A histidine sits in a loop of our target, a DUF2642 domain-containing protein, and offers a binder something to lean against as well as a backbone to hydrogen-bond with. Beside it run strands bearing a tyrosine, a glycine and an isoleucine. Our binder is a nanobody, and we follow it as a script tries mutations one after another, each on the best design so far. Every structure and every change in binding here is a computational prediction, not something measured.

Here is the target: MYQQHPSQVSPAQINPSQVQTVSLVDPYVVEALRRLIGCYVCFETTRGRIVGTIIDVKPDHVLLQTHKHQVCVRIAEIVWTMPL

And here is the starting nanobody: EVQLVESGGGLVQPGGSLRLSCAASGRTISEYWNAWYRQAPGKGRELVAGINVAGSIHYADSVKGRFTISRDNAKNTLYLQMNSLRPEDTAVYYCVAQVLNDDDDDYDERDDTGYWGQGTLVTVSS

Numbering runs sequentially along each chain and follows no antibody scheme. In the starting model, the nanobody's CDR3 reaches that histidine, His67, and the target's Tyr40. Trp33 in CDR1 lies on the target's Thr53 and Gln65, while His58 in CDR2 meets its Ile55 and Asp56. The framework takes part too: its Tyr37 and Leu47 cover the target's Gly38, and its Asp61 forms a salt bridge with the target's Lys58, though close to the like charge of Asp56.

We begin in CDR1 with W33F, which the calculation disfavors. Tryptophan spreads its broad ring system over the target's Thr53 and Gln65. With phenylalanine, the nanobody can no longer be placed reliably on the target, so we have no new contacts to inspect. The smaller ring may simply cover too little of these strands. We keep the starting design.

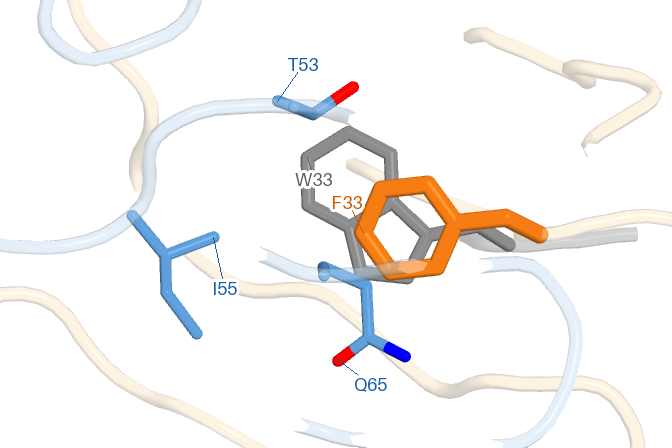
W33F near the target's Thr53, Ile55 and Gln65, with the old side chain in gray, the new one in orange and target residues in blue. Each close-up shows one of several predicted models, with close polar atoms joined by dashes; the discussion ignores those that don't recur across predictions.

The next design, N101I in CDR3, is also disfavored. The binder's Asn101 makes a hydrogen bond to the target's Tyr40, and its backbone pairs with the backbone of His67. Isoleucine leaves the binding mode uncertain. Its side chain cannot hydrogen-bond, and it branches right next to the main chain, which might make the loop's shape harder to hold.

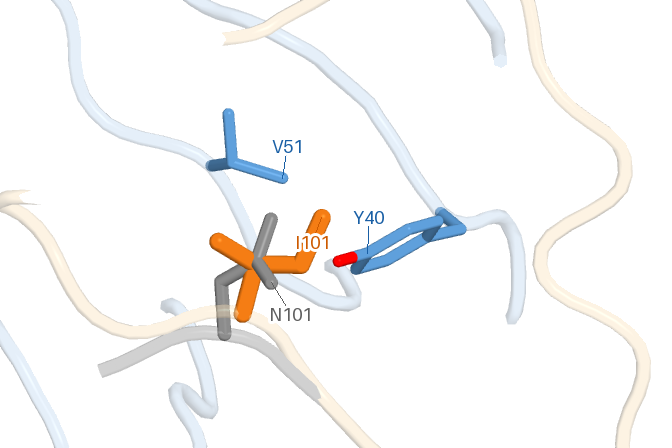
N101I beside the target's Tyr40 and Val51.

Further along CDR3 comes D103F, and the calculation disfavors it relative to the start. Asp103 rests against the target's Ile50 and Val71, so a hydrophobic replacement sounds reasonable. Yet no trustworthy complex emerges. Perhaps the ring is too bulky, or the loop needs a residue here that is comfortable in water.

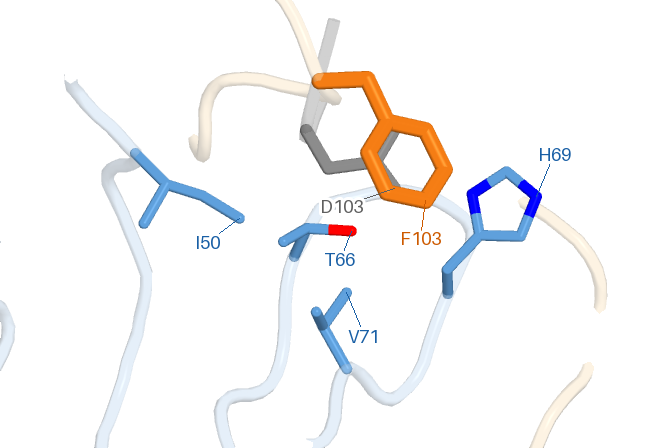
D103F with the target's Ile50, Thr66, His69 and Val71.

Over in CDR2, H58W comes out disfavored. The binder's His58 hydrogen-bonds to the backbone of the target's Ile55 and nestles against both Ile55 and Asp56. With tryptophan, the model settles on no convincing arrangement. Tryptophan can donate a hydrogen bond too, but from a larger ring system that plausibly fits this strand less well.

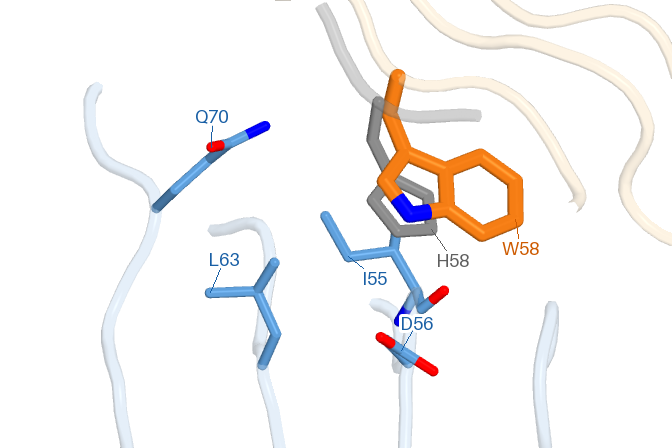
H58W among the target's Ile55, Asp56, Leu63 and Gln70.

Back in CDR3, N101P is strongly favored by the calculation. Proline gives up asparagine's hydrogen bond to the target's Tyr40 and instead lays its ring against Tyr40 and Val51. The backbone hydrogen bond with His67 survives, since proline, though it has no amide hydrogen, can still accept through its carbonyl. Elsewhere, the binder's Val53 gains contact with the target's Lys68, and its Gln98 gains a hydrogen bond to Thr53. Meanwhile its Leu100 and Tyr107 let go of the target's His67 and Leu84, respectively.

A reasonable reading is that proline supplies a compact nonpolar surface while stiffening the loop in a useful shape. This becomes the best design so far, and we carry N101P forward.

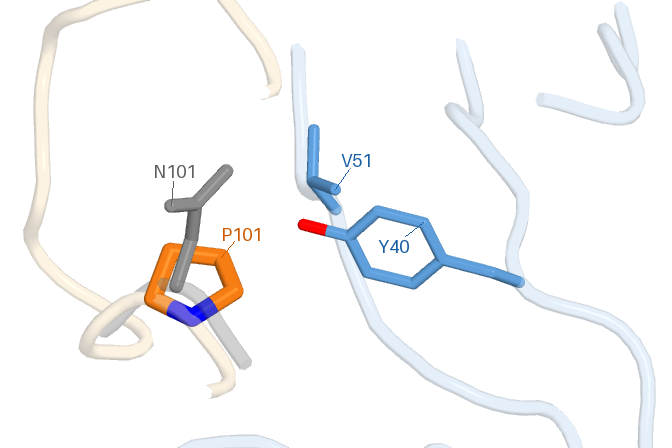
N101P beside the target's Tyr40 and Val51.

On this new background we revisit W33F, and again it is disfavored. This time we can see what changes. Tryptophan spans the target's Thr53, Ile55 and Gln65, whereas phenylalanine reaches only Gln65. The binder's Ser56 also loses touch with the target's Gln70. That supports the idea that the breadth of the ring matters here.

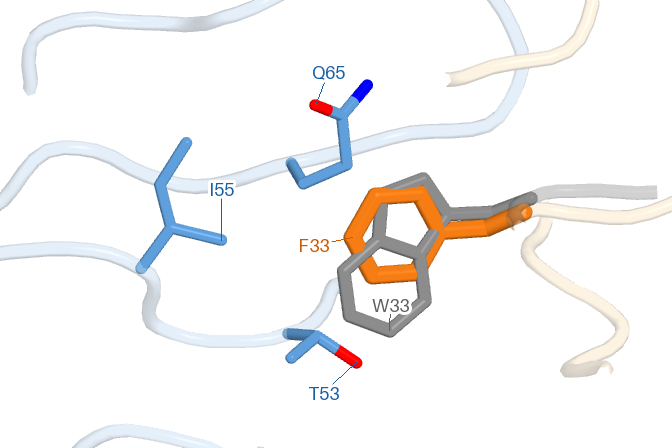
W33F shown with the target's Thr53, Ile55 and Gln65.

Now consider H58Y in CDR2, which the calculation strongly disfavors. Tyrosine keeps histidine's hydrogen bond to the backbone of the target's Ile55 and still lies against Ile55 and Asp56. The binder's Tyr107 even regains the target's Leu84. The contacts do not explain this result, and it is worth remembering that designs can touch the same residues yet differ greatly in predicted binding.

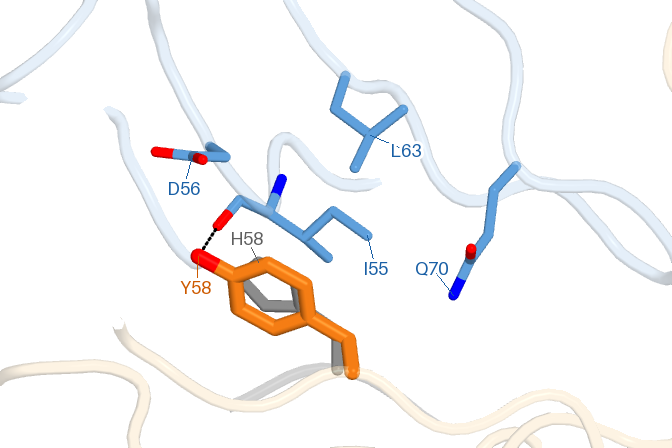
H58Y among the target's Ile55, Asp56, Leu63 and Gln70.

With G114K, near the end of CDR3, the calculation is indifferent. Glycine has no lasting contact with the target. Lysine reaches over to hydrogen-bond with the backbone of the target's Gly38, and the binder's Asp112 comes to rest on the target's Tyr40. Possibly the cost of ordering a long side chain and taking it partly out of water cancels the gain. We stay with N101P alone.

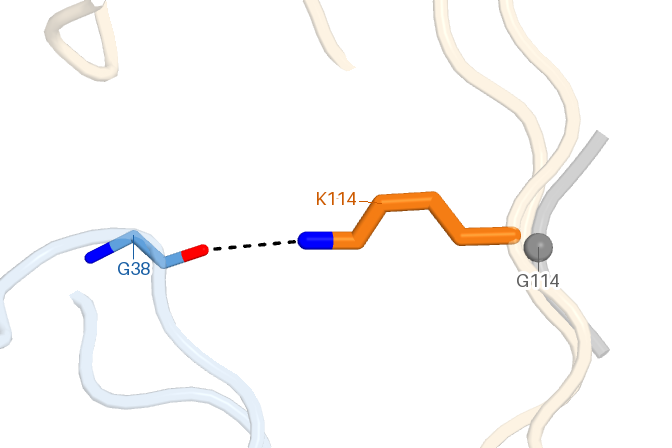
G114K and the target's Gly38.

The mutation D102F, right after the proline in CDR3, is heavily disfavored. Asp102 leans on the target's His67, and you might imagine an aromatic ring stacking there. But the variant yields no dependable placement on the target. A small, charged residue may suit this stretch of loop better than a large, oily one.

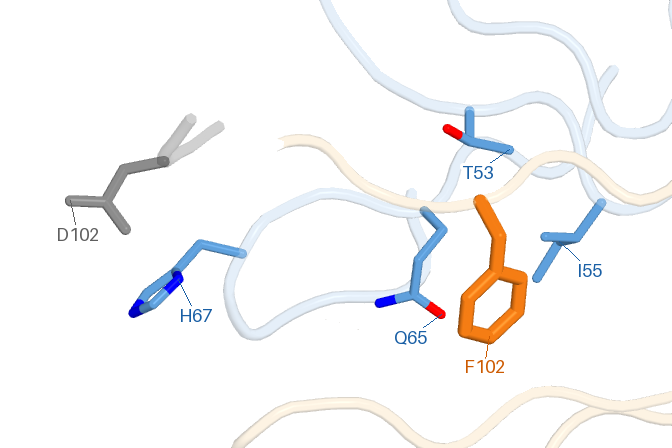
D102F, laid onto the earlier design's pose, with the target's Thr53, Ile55, Gln65 and His67.

On the other side of the proline we have L100D, and the calculation disfavors it by a wide margin. The binder's Leu100 tucks in among the target's Tyr40, Gln65 and Thr66. With aspartate, the complex is no longer well defined. Those neighbors have polar groups, but they also present plenty of carbon surface, and placing a charge against it probably costs water contacts that nothing repays.

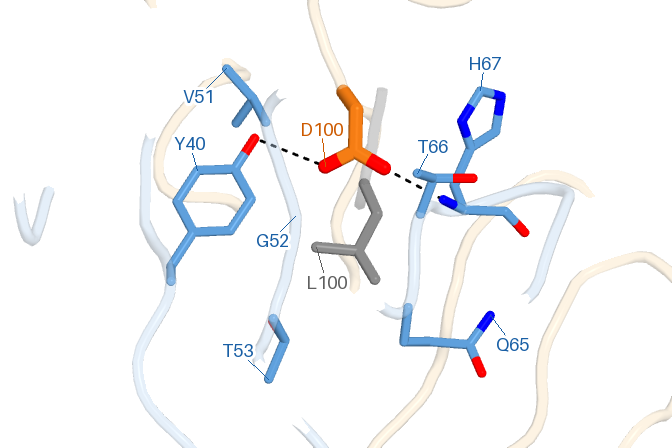
L100D with target residues including Tyr40, Gln65, Thr66 and His67.

Returning to CDR2, we find V53Y disfavored against the best design so far. Valine sits against His67 and Lys68 in the target's loop, and tyrosine touches the same residues. The larger side chain finds no new partner, and the contacts offer no clear reason for the decline.

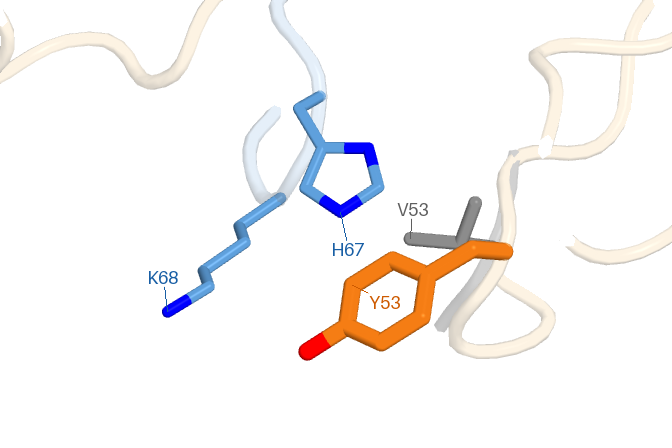
V53Y next to the target's His67 and Lys68.

Next is D112G in CDR3, a mutation the calculation favors. Aspartate has no consistent contact with the target in this background, and glycine only grazes the target's Tyr40. So faint a touch hardly explains the gain. Removing a charge, or allowing backbone angles that glycine reaches easily, may help the loop settle. The best design so far is now N101P+D112G, and we build on it.

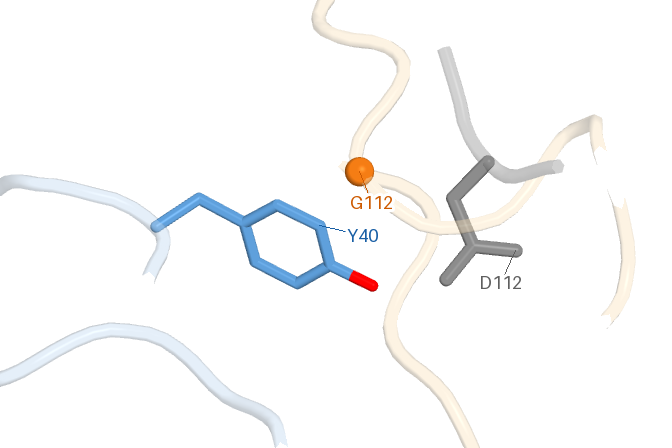
D112G near the target's Tyr40.

Adding H58E in CDR2 gives a strongly disfavored design. Where histidine holds the backbone of the target's Ile55 and rests against Asp56, glutamate leaves the nanobody without a credible position. Repulsion from the negative Asp56 is a likely contributor. Charge cannot be the whole story, though, because neutral tryptophan and tyrosine are disfavored too. The site seems to suit histidine's particular size and polarity.

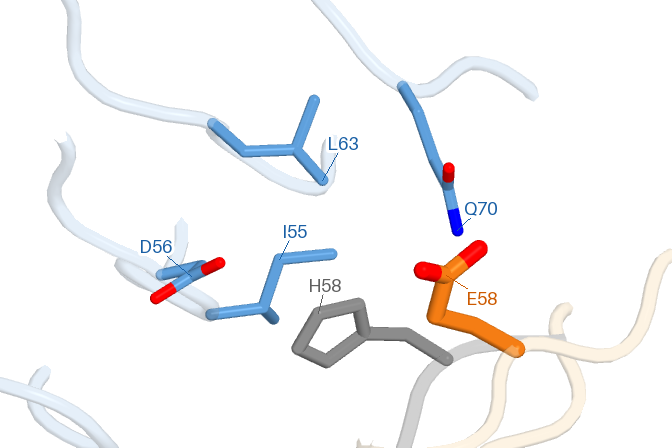
H58E among the target's Ile55, Asp56, Leu63 and Gln70.

In CDR1, W33L is sharply disfavored as well. Tryptophan bridges the target's Thr53, Ile55 and Gln65, and with leucine the model cannot say with any assurance where the nanobody sits. Taken with phenylalanine, this suggests that a hydrophobic side chain is not enough, and that the position calls for a wide, flat face.

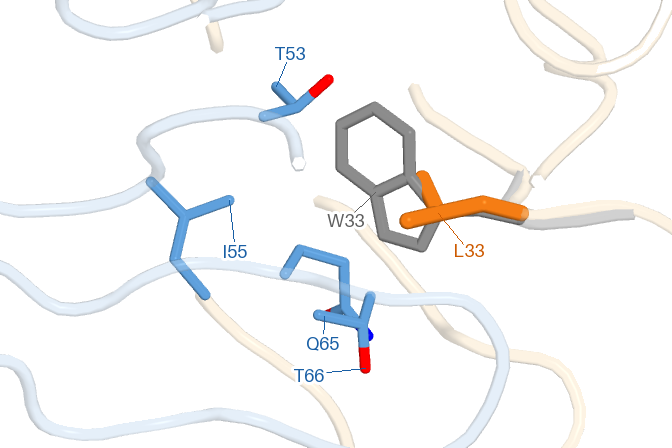
W33L, laid onto the earlier design's pose, with the target's Thr53, Ile55, Gln65 and Thr66.

What about P101L in CDR3? The calculation disfavors it. Leucine preserves the backbone hydrogen bond with the target's His67 and the contact with Val51, but loses proline's contact with Tyr40. Recall that isoleucine is disfavored even against the original asparagine. Proline's advantage therefore seems to lie in its ring shape and restrained backbone, beyond just being nonpolar.

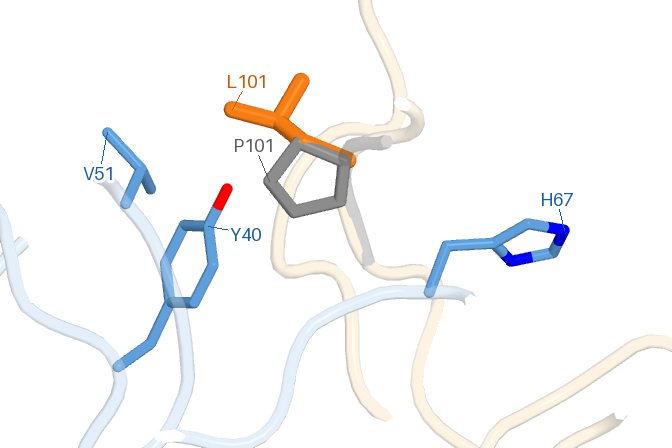
P101L with the target's Tyr40, Val51 and His67.

We come to V53Y in CDR2 once more, now with D112G present, and it is neither favored nor disfavored. Valine touches the target's His67 and Lys68, while tyrosine keeps only His67. The contacts do not tell us why the mutation is tolerated on this background. On neither background does it bring a predicted gain, and valine stays.

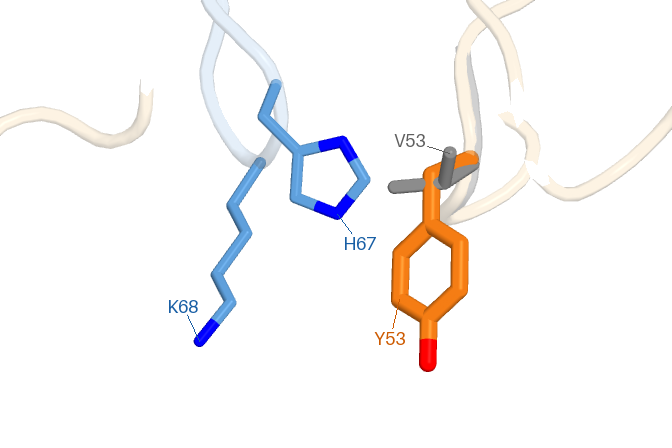
V53Y shown with the target's His67 and Lys68.

That leaves N101P+D112G as the best design overall. The calculation strongly favors it over the start, with the larger step coming from the proline. Its modelled interface is only moderately certain, and whether it really binds is unknown.

Here is its sequence: EVQLVESGGGLVQPGGSLRLSCAASGRTISEYWNAWYRQAPGKGRELVAGINVAGSIHYADSVKGRFTISRDNAKNTLYLQMNSLRPEDTAVYYCVAQVLPDDDDDYDERDGTGYWGQGTLVTVSS

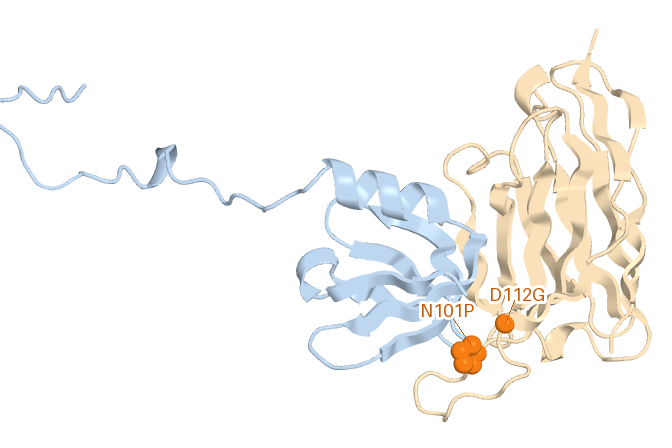
The whole final complex, with the target in pale blue, the binder in pale orange and the changes N101P+D112G as orange spheres.

So what does this target want from a binder? Along its strands, the predictions favor a broad tryptophan at binder position 33, covering the target's Thr53, Ile55 and Gln65, and a histidine at binder position 58, bonded to the backbone of Ile55. Between the target's Tyr40 and His67, they favor a run of CDR3 residues: a nonpolar leucine at 100, a compact proline at 101 that keeps the backbone pairing with His67, and a small, polar aspartate at 102. Further along that loop, they prefer glycine to aspartate at 112. The framework's Tyr37, Leu47 and Asp61 remain in the modelled interface, although no mutation tests them.

The predictions argue against shrinking the binder's Trp33, putting a negative charge at its positions 58 or 100, or swapping its Pro101 for leucine. They also give no encouragement to extra aromatic bulk, which is disfavored at binder positions 58, 102 and 103 and is at best neutral at 53. What they favor on this surface is a side chain whose size and shape match its spot, in a CDR3 that can lie close against the target's Tyr40 and His67.